# Reshaping a nanobody against a Mucorales NUDIX hydrolase domain-like protein

Target sequence: EYGLTAREGRANNTVDENGIRQVAGCLPIDPINHRFLLITSTSDKNVWVIPKGGWEQDETVRQAAMRETWEEAGVKGPLTRHIGTFVEKAREGGIRAHHWIYEMEIREVAQRFPEEHKRERRW

Starting nanobody: QVQLQESGGGLVQAGGSLRLSCAASGSLSSDNLMGWYRQAPGKQRELVAAISSDGPTIYANSVKGRFTISRDNAANTVYLQMNSLKPEDTAVYYCNVRNYYGESLVGDYWGQGTQVTVSS

The predicted pose of the binder on its target:
Amino acid sequence: EYGLTAREGRANNTVDENGIRQVAGCLPIDPINHRFLLITSTSDKNVWVIPKGGWEQDETVRQAAMRETWEEAGVKGPLTRHIGTFVEKAREGGIRAHHWIYEMEIREVAQRFPEEHKRERRW
Amino acid sequence: QVQLQESGGGLVQAGGSLRLSCAASGSLSSDNLMGWYRQAPGKQRELVAAISSDGPTIYANSVKGRFTISRDNAANTVYLQMNSLKPEDTAVYYCNVRNYYGESLVGDYWGQGTQVTVSS
């Protein structure tokens, strides 16, 4: 169901009960070589991050995590566990986002993927 | 196959409250989304609130702070508590359940709809 084009941002006008954005992402794991995959941040190419992005209204949080990982890192696989839910704080009080982070066992690494021109991948 | 049984709609004065319930029968996948949509006459169906099987919720901006979605996973039931109701909330409210297996949507189920009317 995943293509080479990132979905248009459709989560921009939805929030949780407290006005807090929900973000989902994955730590993609290569179990054969005992390593994990990071990507460059679009805001700072010297910063390496896990793939993640906003949860959209037509998917579960796990579906969002898998979709964002495909779009940003070009990898697919089953989610093996929920690593945790983390708080991103706003500059002046409050919570800007919750980050739902899952472990993904990489089964496929694509040569081409939606954000390949924005991202570098690193093991 | 999943069947949905909605309850709780009706007529209420502005400022009042209603609680909608939707019980799902049949097999829900472990990765599922339960939610409520609404459609006012002449408008498109829009999301009101949804809750992922892992727990996180999303709300339309127009209802945040007034509506609360919750679920009872043992009963496969989703609830929408609607407080501080406004005439603009008048619509038919639909329960929706989406089942996922792996990356695939394998079921997309809708209730029959229940009318909520908020008088001023």

The site on this NUDIX hydrolase domain-like protein centres on the target's loop from Trp55 to Thr60 and the helix that follows, carrying Val61, Arg62 and Gln63. All three nanobody CDRs reach it, and CDR2 also meets the target's loop from Thr14 to Glu17. Numbering is sequential along each chain, not by an antibody scheme.

All structures and binding outcomes here come from a prediction model, not from measurement. Each variant is a set of swaps in the binder, compared with the reference, the best design up to that point.

## Variant 1

What happens with valine in place of Pro56 and lysine in place of Tyr59, both in CDR2?

Prediction: The variant is expected to be a much weaker binder, and the model cannot place it confidently. In the starting design, Pro56 rests against the target's Trp55, Val61 and Trp100, while Tyr59 lies along target Asp16 and Glu17 and makes a backbone hydrogen bond with Val15. Losing proline's rigid ring may loosen the loop, though either swap could be responsible.

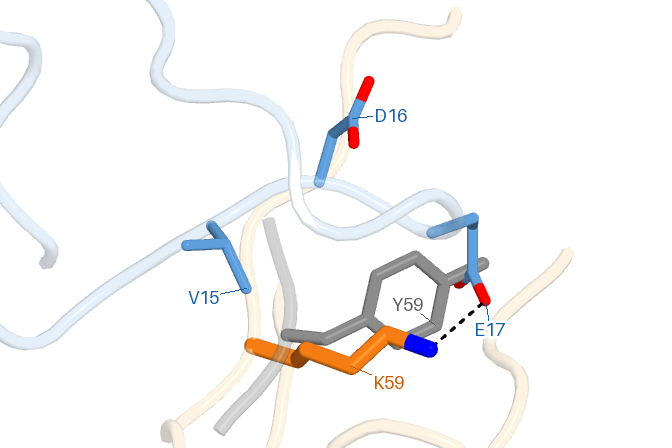
Lysine in place of Tyr59 near target Val15, Asp16 and Glu17, with the old side chain gray, the new one orange and the target's residues blue. The close-ups each come from a single predicted structure, whose polar contacts are dashed; some don't hold up in repeat predictions, and the text doesn't count them.

## Variant 2

What about isoleucine in place of both Asn32 in CDR1 and Tyr59 in CDR2?

Prediction: The modelled interface improves, and this becomes the reference. Position 32 still only grazes target Thr60, and Ile59 keeps the tyrosine's contacts. The gains appear nearby, where binder Asp54 reaches target Trp100 and binder Pro56 reaches target Gln22. CDR2 may be settling differently, but neither swap can be credited alone.

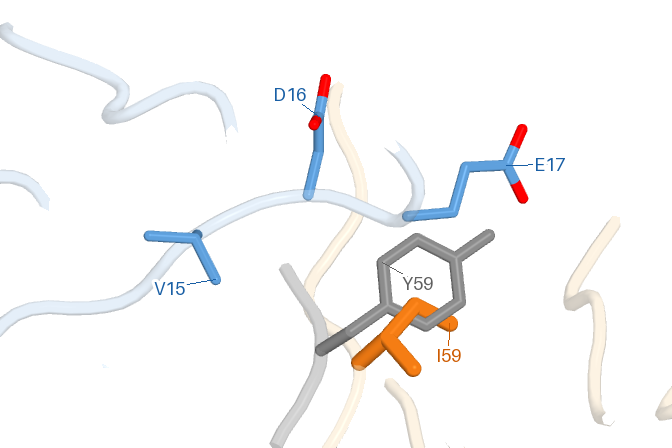
Isoleucine in place of Tyr59, beside target Val15, Asp16 and Glu17.

## Variant 3

How does the binder fare with tryptophan in place of Ile32 and histidine in place of Asp54?

Prediction: Predicted affinity is far lower, and no reliable pose emerges. In the reference, Asp54 forms a salt bridge with target Arg62 and a hydrogen bond with target Tyr102. Histidine cannot supply that negative charge, and tryptophan adds considerable bulk near target Thr60. Either might disturb the fit.

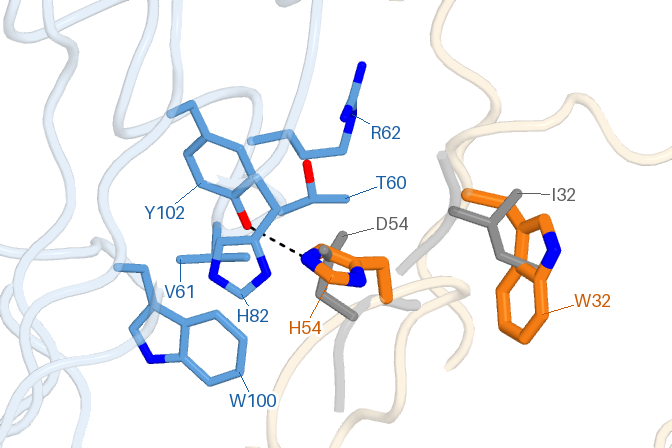
Histidine in place of Asp54 and tryptophan in place of Ile32, with target Thr60, Arg62, Trp100 and Tyr102.

## Variant 4

What follows from glutamate in place of both Asp31 in CDR1 and Thr57 in CDR2?

Prediction: The variant underperforms badly in silico, and its placement is uncertain. Asp31 hydrogen-bonds to target Thr60 and Gln63, a geometry that one extra carbon could spoil. Thr57 sits close to target Asp16 and Glu17, which might repel another acid.

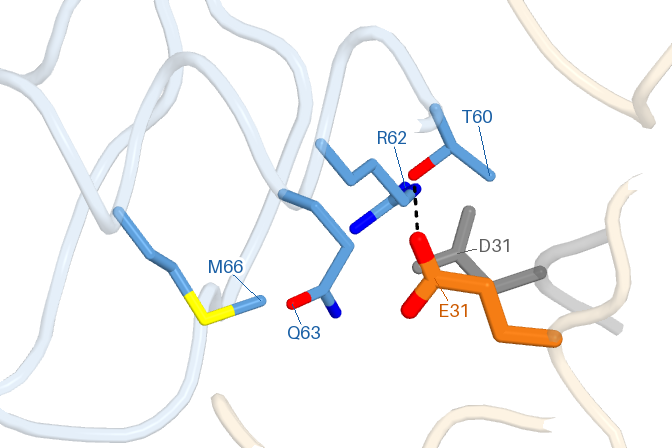
Glutamate in place of Asp31, near target Thr60, Arg62 and Gln63.

## Variant 5

What comes of asparagine in place of Ile32, tyrosine in place of Ile59, threonine in place of Glu103 and leucine in place of Gly107?

Prediction: The modelled interface deteriorates sharply, leaving no trustworthy pose. The first two swaps restore starting residues, so suspicion falls on the CDR3 pair. Glu103 lies against target Tyr2. Gly107 has no lasting target contact, but its flexibility may help the loop take shape.

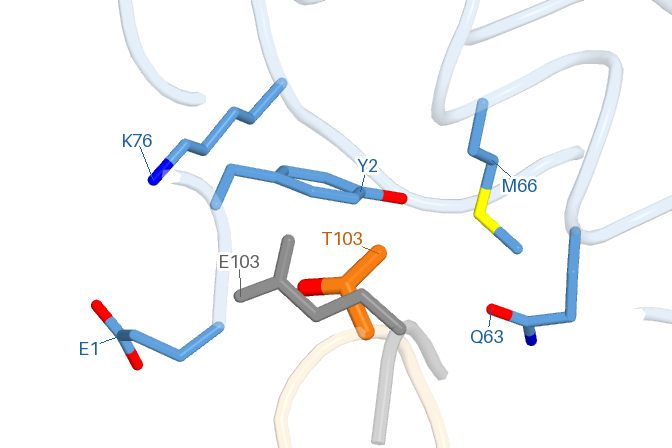
Threonine in place of Glu103, with target Tyr2, Gln63 and Met66.

## Variant 6

What is the effect of tyrosine in place of Asp31 and arginine in place of Tyr100 in CDR3?

Prediction: A much weaker binder is expected, with no dependable pose. Binder Tyr100 covers target Thr60 and Gln63 and hydrogen-bonds to the backbone of target Asp58. Asp31 bonds to the same Thr60 and Gln63, so losing both the ring and the small acid probably undermines this patch from two sides.

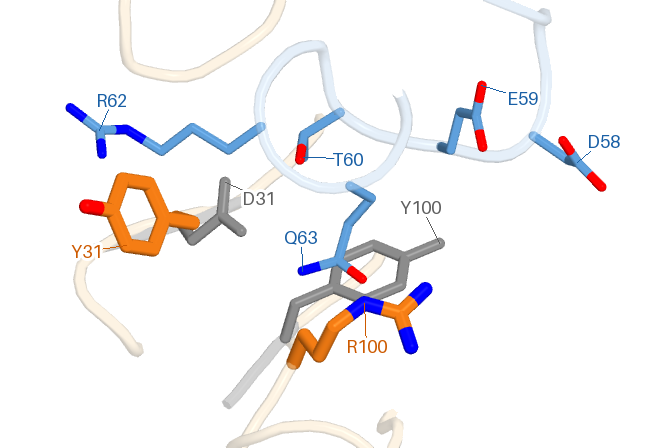
Arginine in place of Tyr100 and tyrosine in place of Asp31, overlaid on the reference pose near target Asp58, Thr60 and Gln63.

## Variant 7

What if the binder has tryptophan in place of Leu33, threonine in place of Ile58, leucine in place of Arg98 and proline in place of Gly102?

Prediction: Predicted affinity drops steeply, and the model finds no convincing arrangement. In the reference, Leu33 meets target Glu59, and Arg98 just brushes target Asp58. Ile58 sits against target Thr14, Trp55 and Gln57, where threonine offers less nonpolar surface. Proline, lacking an amide hydrogen, could also upset Gly102's backbone bond to target Gln63.

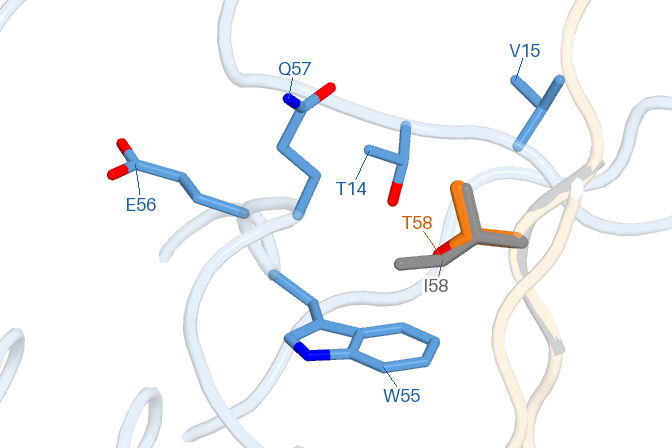
Threonine in place of Ile58, overlaid on the reference pose beside target Thr14, Trp55 and Gln57.

## Variant 8

How about arginine in place of Asp31, isoleucine in place of Arg98, phenylalanine in place of Tyr100 and alanine in place of Gly102?

Prediction: This variant falls far behind in silico and lacks a credible pose. Arginine at 31 would bring positive charge next to target Arg62, and phenylalanine lacks the hydroxyl that presumably bonds to the backbone of target Asp58. The four effects cannot be separated.

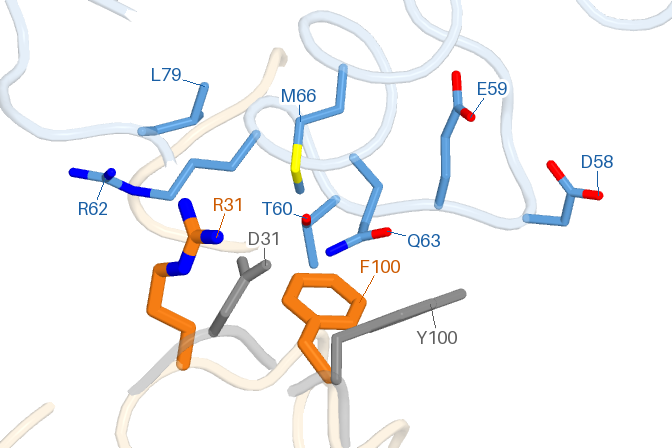
Phenylalanine in place of Tyr100 and arginine in place of Asp31, overlaid on the reference pose near target Asp58, Thr60, Arg62 and Gln63.

## Variant 9

What results from phenylalanine in place of Ser29, serine in place of Thr57, phenylalanine in place of Ile58 and tryptophan in place of Tyr100?

Prediction: The variant is expected to be a stronger binder and becomes the reference. Ser57 makes two hydrogen bonds with target Glu17, one between backbones, where threonine had only light contact. Binder Trp100 gives up the bond to the backbone of target Asp58 but spreads its larger ring over target Glu59, Thr60 and Gln63. Binder Arg98 now bonds to that backbone instead.

Phe58 keeps isoleucine's partners, and position 29 in CDR1 still has no stable contact. Binder Ile59 loses target Val15 and Asp16, and binder Ser52 loses target Trp55. The new contacts apparently outweigh these losses, though no swap is tested alone.

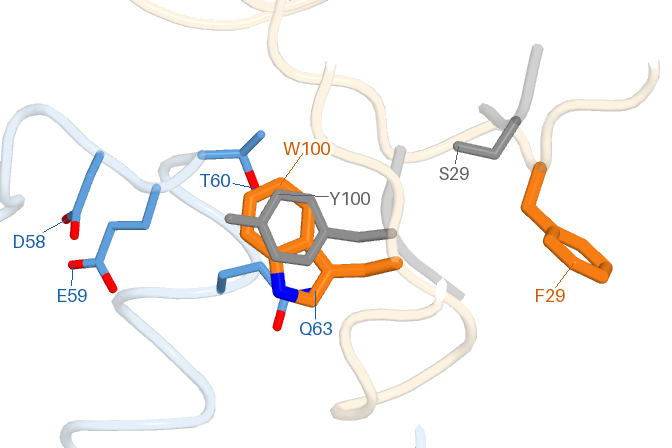
Tryptophan in place of Tyr100 and phenylalanine in place of Ser29, with target Asp58, Glu59, Thr60 and Gln63.

## Variant 10

What happens with aspartate in place of Gly55, arginine in place of Ser57, isoleucine in place of Glu103 and asparagine in place of Leu105?

Prediction: The modelled interface deteriorates greatly, and no pose is well supported. Gly55 sits near target Val61 and Trp100, a nonpolar setting that may suit an acid poorly. Arginine could pair with target Glu17, yet may be too long to preserve Ser57's bonds. In CDR3, the swaps alter Glu103's contact with target Tyr2 and Leu105's faint one with target Glu1.

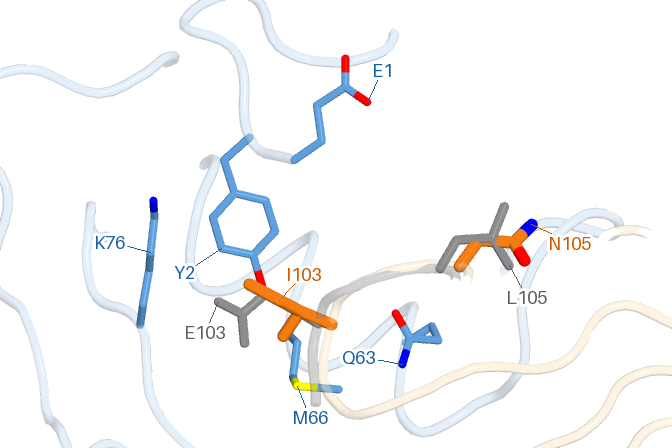
Isoleucine in place of Glu103 and asparagine in place of Leu105, with target Glu1, Tyr2 and Met66.

## Variant 11

What about tyrosine in place of Asp31, lysine in place of Leu33, isoleucine in place of Gly55 and glutamine in place of Phe58?

Prediction: Predicted affinity is much lower, with the binder's position unresolved. Leu33 lies on target Asp58, Glu59 and Thr60, so lysine looks complementary. Any benefit may be swamped by losing Asp31's hydrogen bonds, crowding position 55 or removing Phe58's ring from target Trp55.

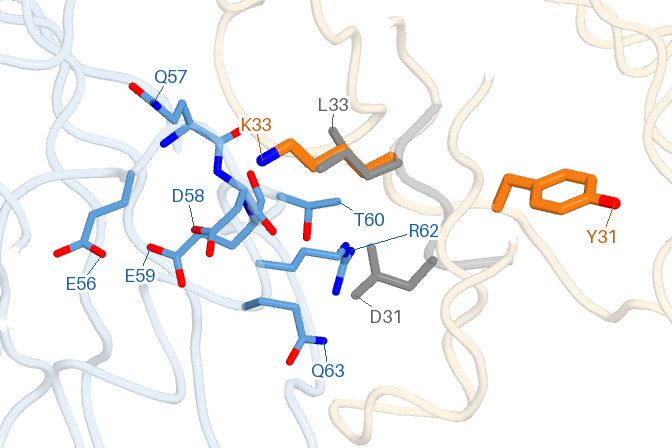
Tyrosine in place of Asp31 and lysine in place of Leu33, overlaid on the reference pose near target Asp58, Glu59, Thr60 and Gln63.

## Variant 12

What follows from asparagine in place of Ile32, tyrosine in place of Asp54, leucine in place of Ile59 and aspartate in place of Glu103?

Prediction: The variant outperforms the reference in silico and replaces it. By this stage Asp54 only skims target Arg62 and Trp100, so there is no salt bridge to lose, and Tyr54 settles against that tryptophan. The shorter Asp103 keeps target Tyr2 and adds target Met66. Positions 32 and 59 keep their contacts, which suggests, without proving, that the gain comes from 54 or 103.

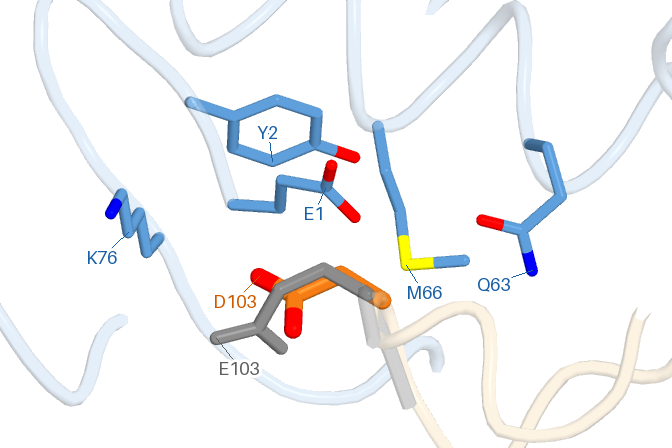
Aspartate in place of Glu103, beside target Tyr2, Gln63 and Met66.

## Variant 13

How does the binder fare with phenylalanine in place of Pro56 and leucine in place of Phe58?

Prediction: It is expected to be a far weaker binder, and the model cannot settle on a pose. Pro56 nestles among target Gln22, Trp55, Val61 and Trp100, while Phe58 covers target Trp55 and Gln57. Both swaps stay hydrophobic, so shape and backbone rigidity probably matter here as well as nonpolar character.

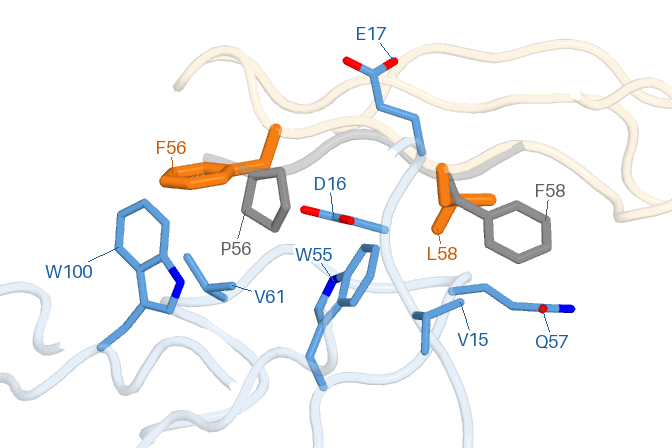
Phenylalanine in place of Pro56 and leucine in place of Phe58, overlaid on the reference pose near target Trp55, Gln57, Val61 and Trp100.

## Variant 14

What comes of lysine in place of Tyr54, arginine in place of Ser57, and leucine in place of both Phe58 and Gly102?

Prediction: The modelled interface is much poorer, with no reliable placement. The swaps remove the rings that meet target Trp100 and Trp55. They also add bulk at two small residues whose backbones bond to target Glu17 and Gln63. Any of these could account for the loss.

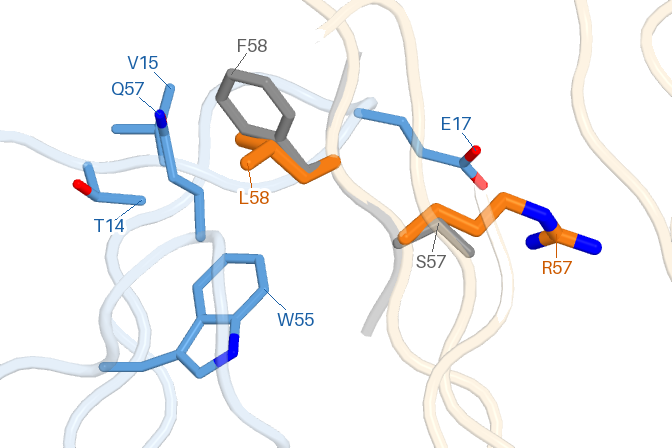
Leucine in place of Phe58 and arginine in place of Ser57, overlaid on the reference pose beside target Glu17, Trp55 and Gln57.

## Variant 15

What is the effect of lysine in place of Ser57, isoleucine in place of Phe58, lysine in place of Arg98 and threonine in place of Asp103?

Prediction: Predicted affinity is far lower, although the binder keeps a pose. Lys57 touches target Glu17 without the backbone hydrogen bond. Lys98 touches target Asp58 but loses arginine's salt bridge and its bond to that residue's backbone. Ile58 and Thr103 retain the previous contacts, and Ile58 adds target Thr14. The lost polar bonds are the likeliest cause, suggesting that opposite charge alone is not enough.

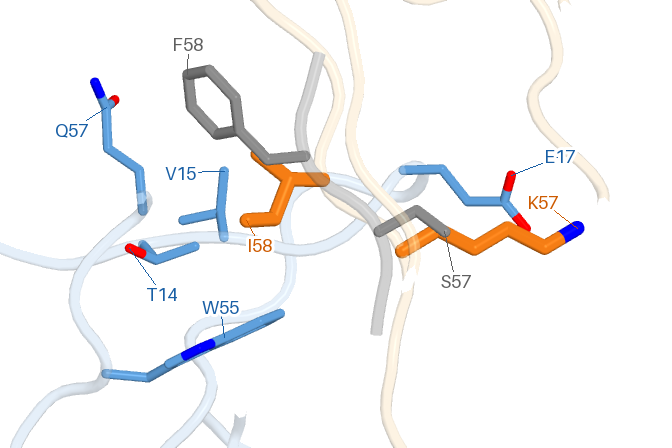
Isoleucine in place of Phe58 and lysine in place of Ser57, with target Thr14, Glu17, Trp55 and Gln57.

## Variant 16

What if the binder has leucine in place of Asp31, histidine in place of Ser52, isoleucine in place of Tyr54 and asparagine in place of Asp103?

Prediction: The variant underperforms by a wide margin in silico, and its pose is uncertain. Leucine cannot make Asp31's side-chain hydrogen bonds, and histidine may crowd target Thr60, which Ser52 touches. The ring against target Trp100 and the charge near target Tyr2 and Met66 disappear too, so the cause remains open.

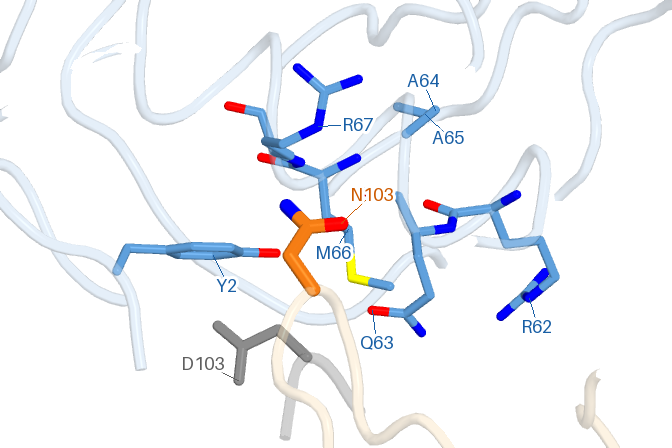
Asparagine in place of Asp103, overlaid on the reference pose near target Tyr2, Gln63 and Met66.

## What this target wants from a binder

The best design is variant 12, which builds on variants 2 and 9. It carries Phe29, Tyr54, Ser57, Phe58, Leu59, Trp100 and Asp103, with position 32 back to asparagine. It is predicted to be a much stronger binder than the start, and its modelled interface is moderately confident.

Final sequence: QVQLQESGGGLVQAGGSLRLSCAASGSLFSDNLMGWYRQAPGKQRELVAAISSYGPSFLANSVKGRFTISRDNAANTVYLQMNSLKPEDTAVYYCNVRNWYGDSLVGDYWGQGTQVTVSS

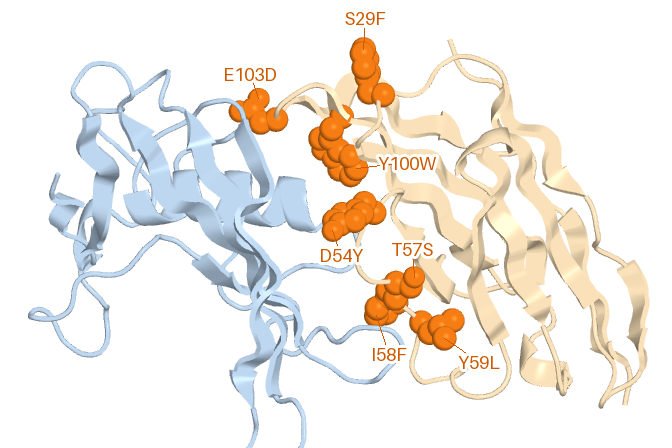
The whole final complex, with the target pale blue, the binder pale orange and side chains that differ from the start as orange spheres.

The predictions favor a few precise polar bonds: binder Asp31 with target Thr60 and Gln63, binder Arg98 with target Asp58, and the backbones of the binder's small Ser57 and Gly102 with target Glu17 and Gln63, respectively.

Around these, they favor rings in the binder. Pro56 fits among the target's Trp55, Val61 and Trp100, flanked by Tyr54 on target Trp100 and Phe58 on target Trp55. The binder's own Trp100 covers target Glu59, Thr60 and Gln63. At the edges, binder position 59 accepts isoleucine or leucine, and position 103 suits a short acid beside target Tyr2 and Met66.

The predictions disfavor replacing the binder's Asp31, Gly55, Pro56, Arg98 or Gly102, putting long charged side chains at 57, or placing leucine or polar residues at 58. Because every variant combines swaps, these patterns are inferences about each position, not isolated effects.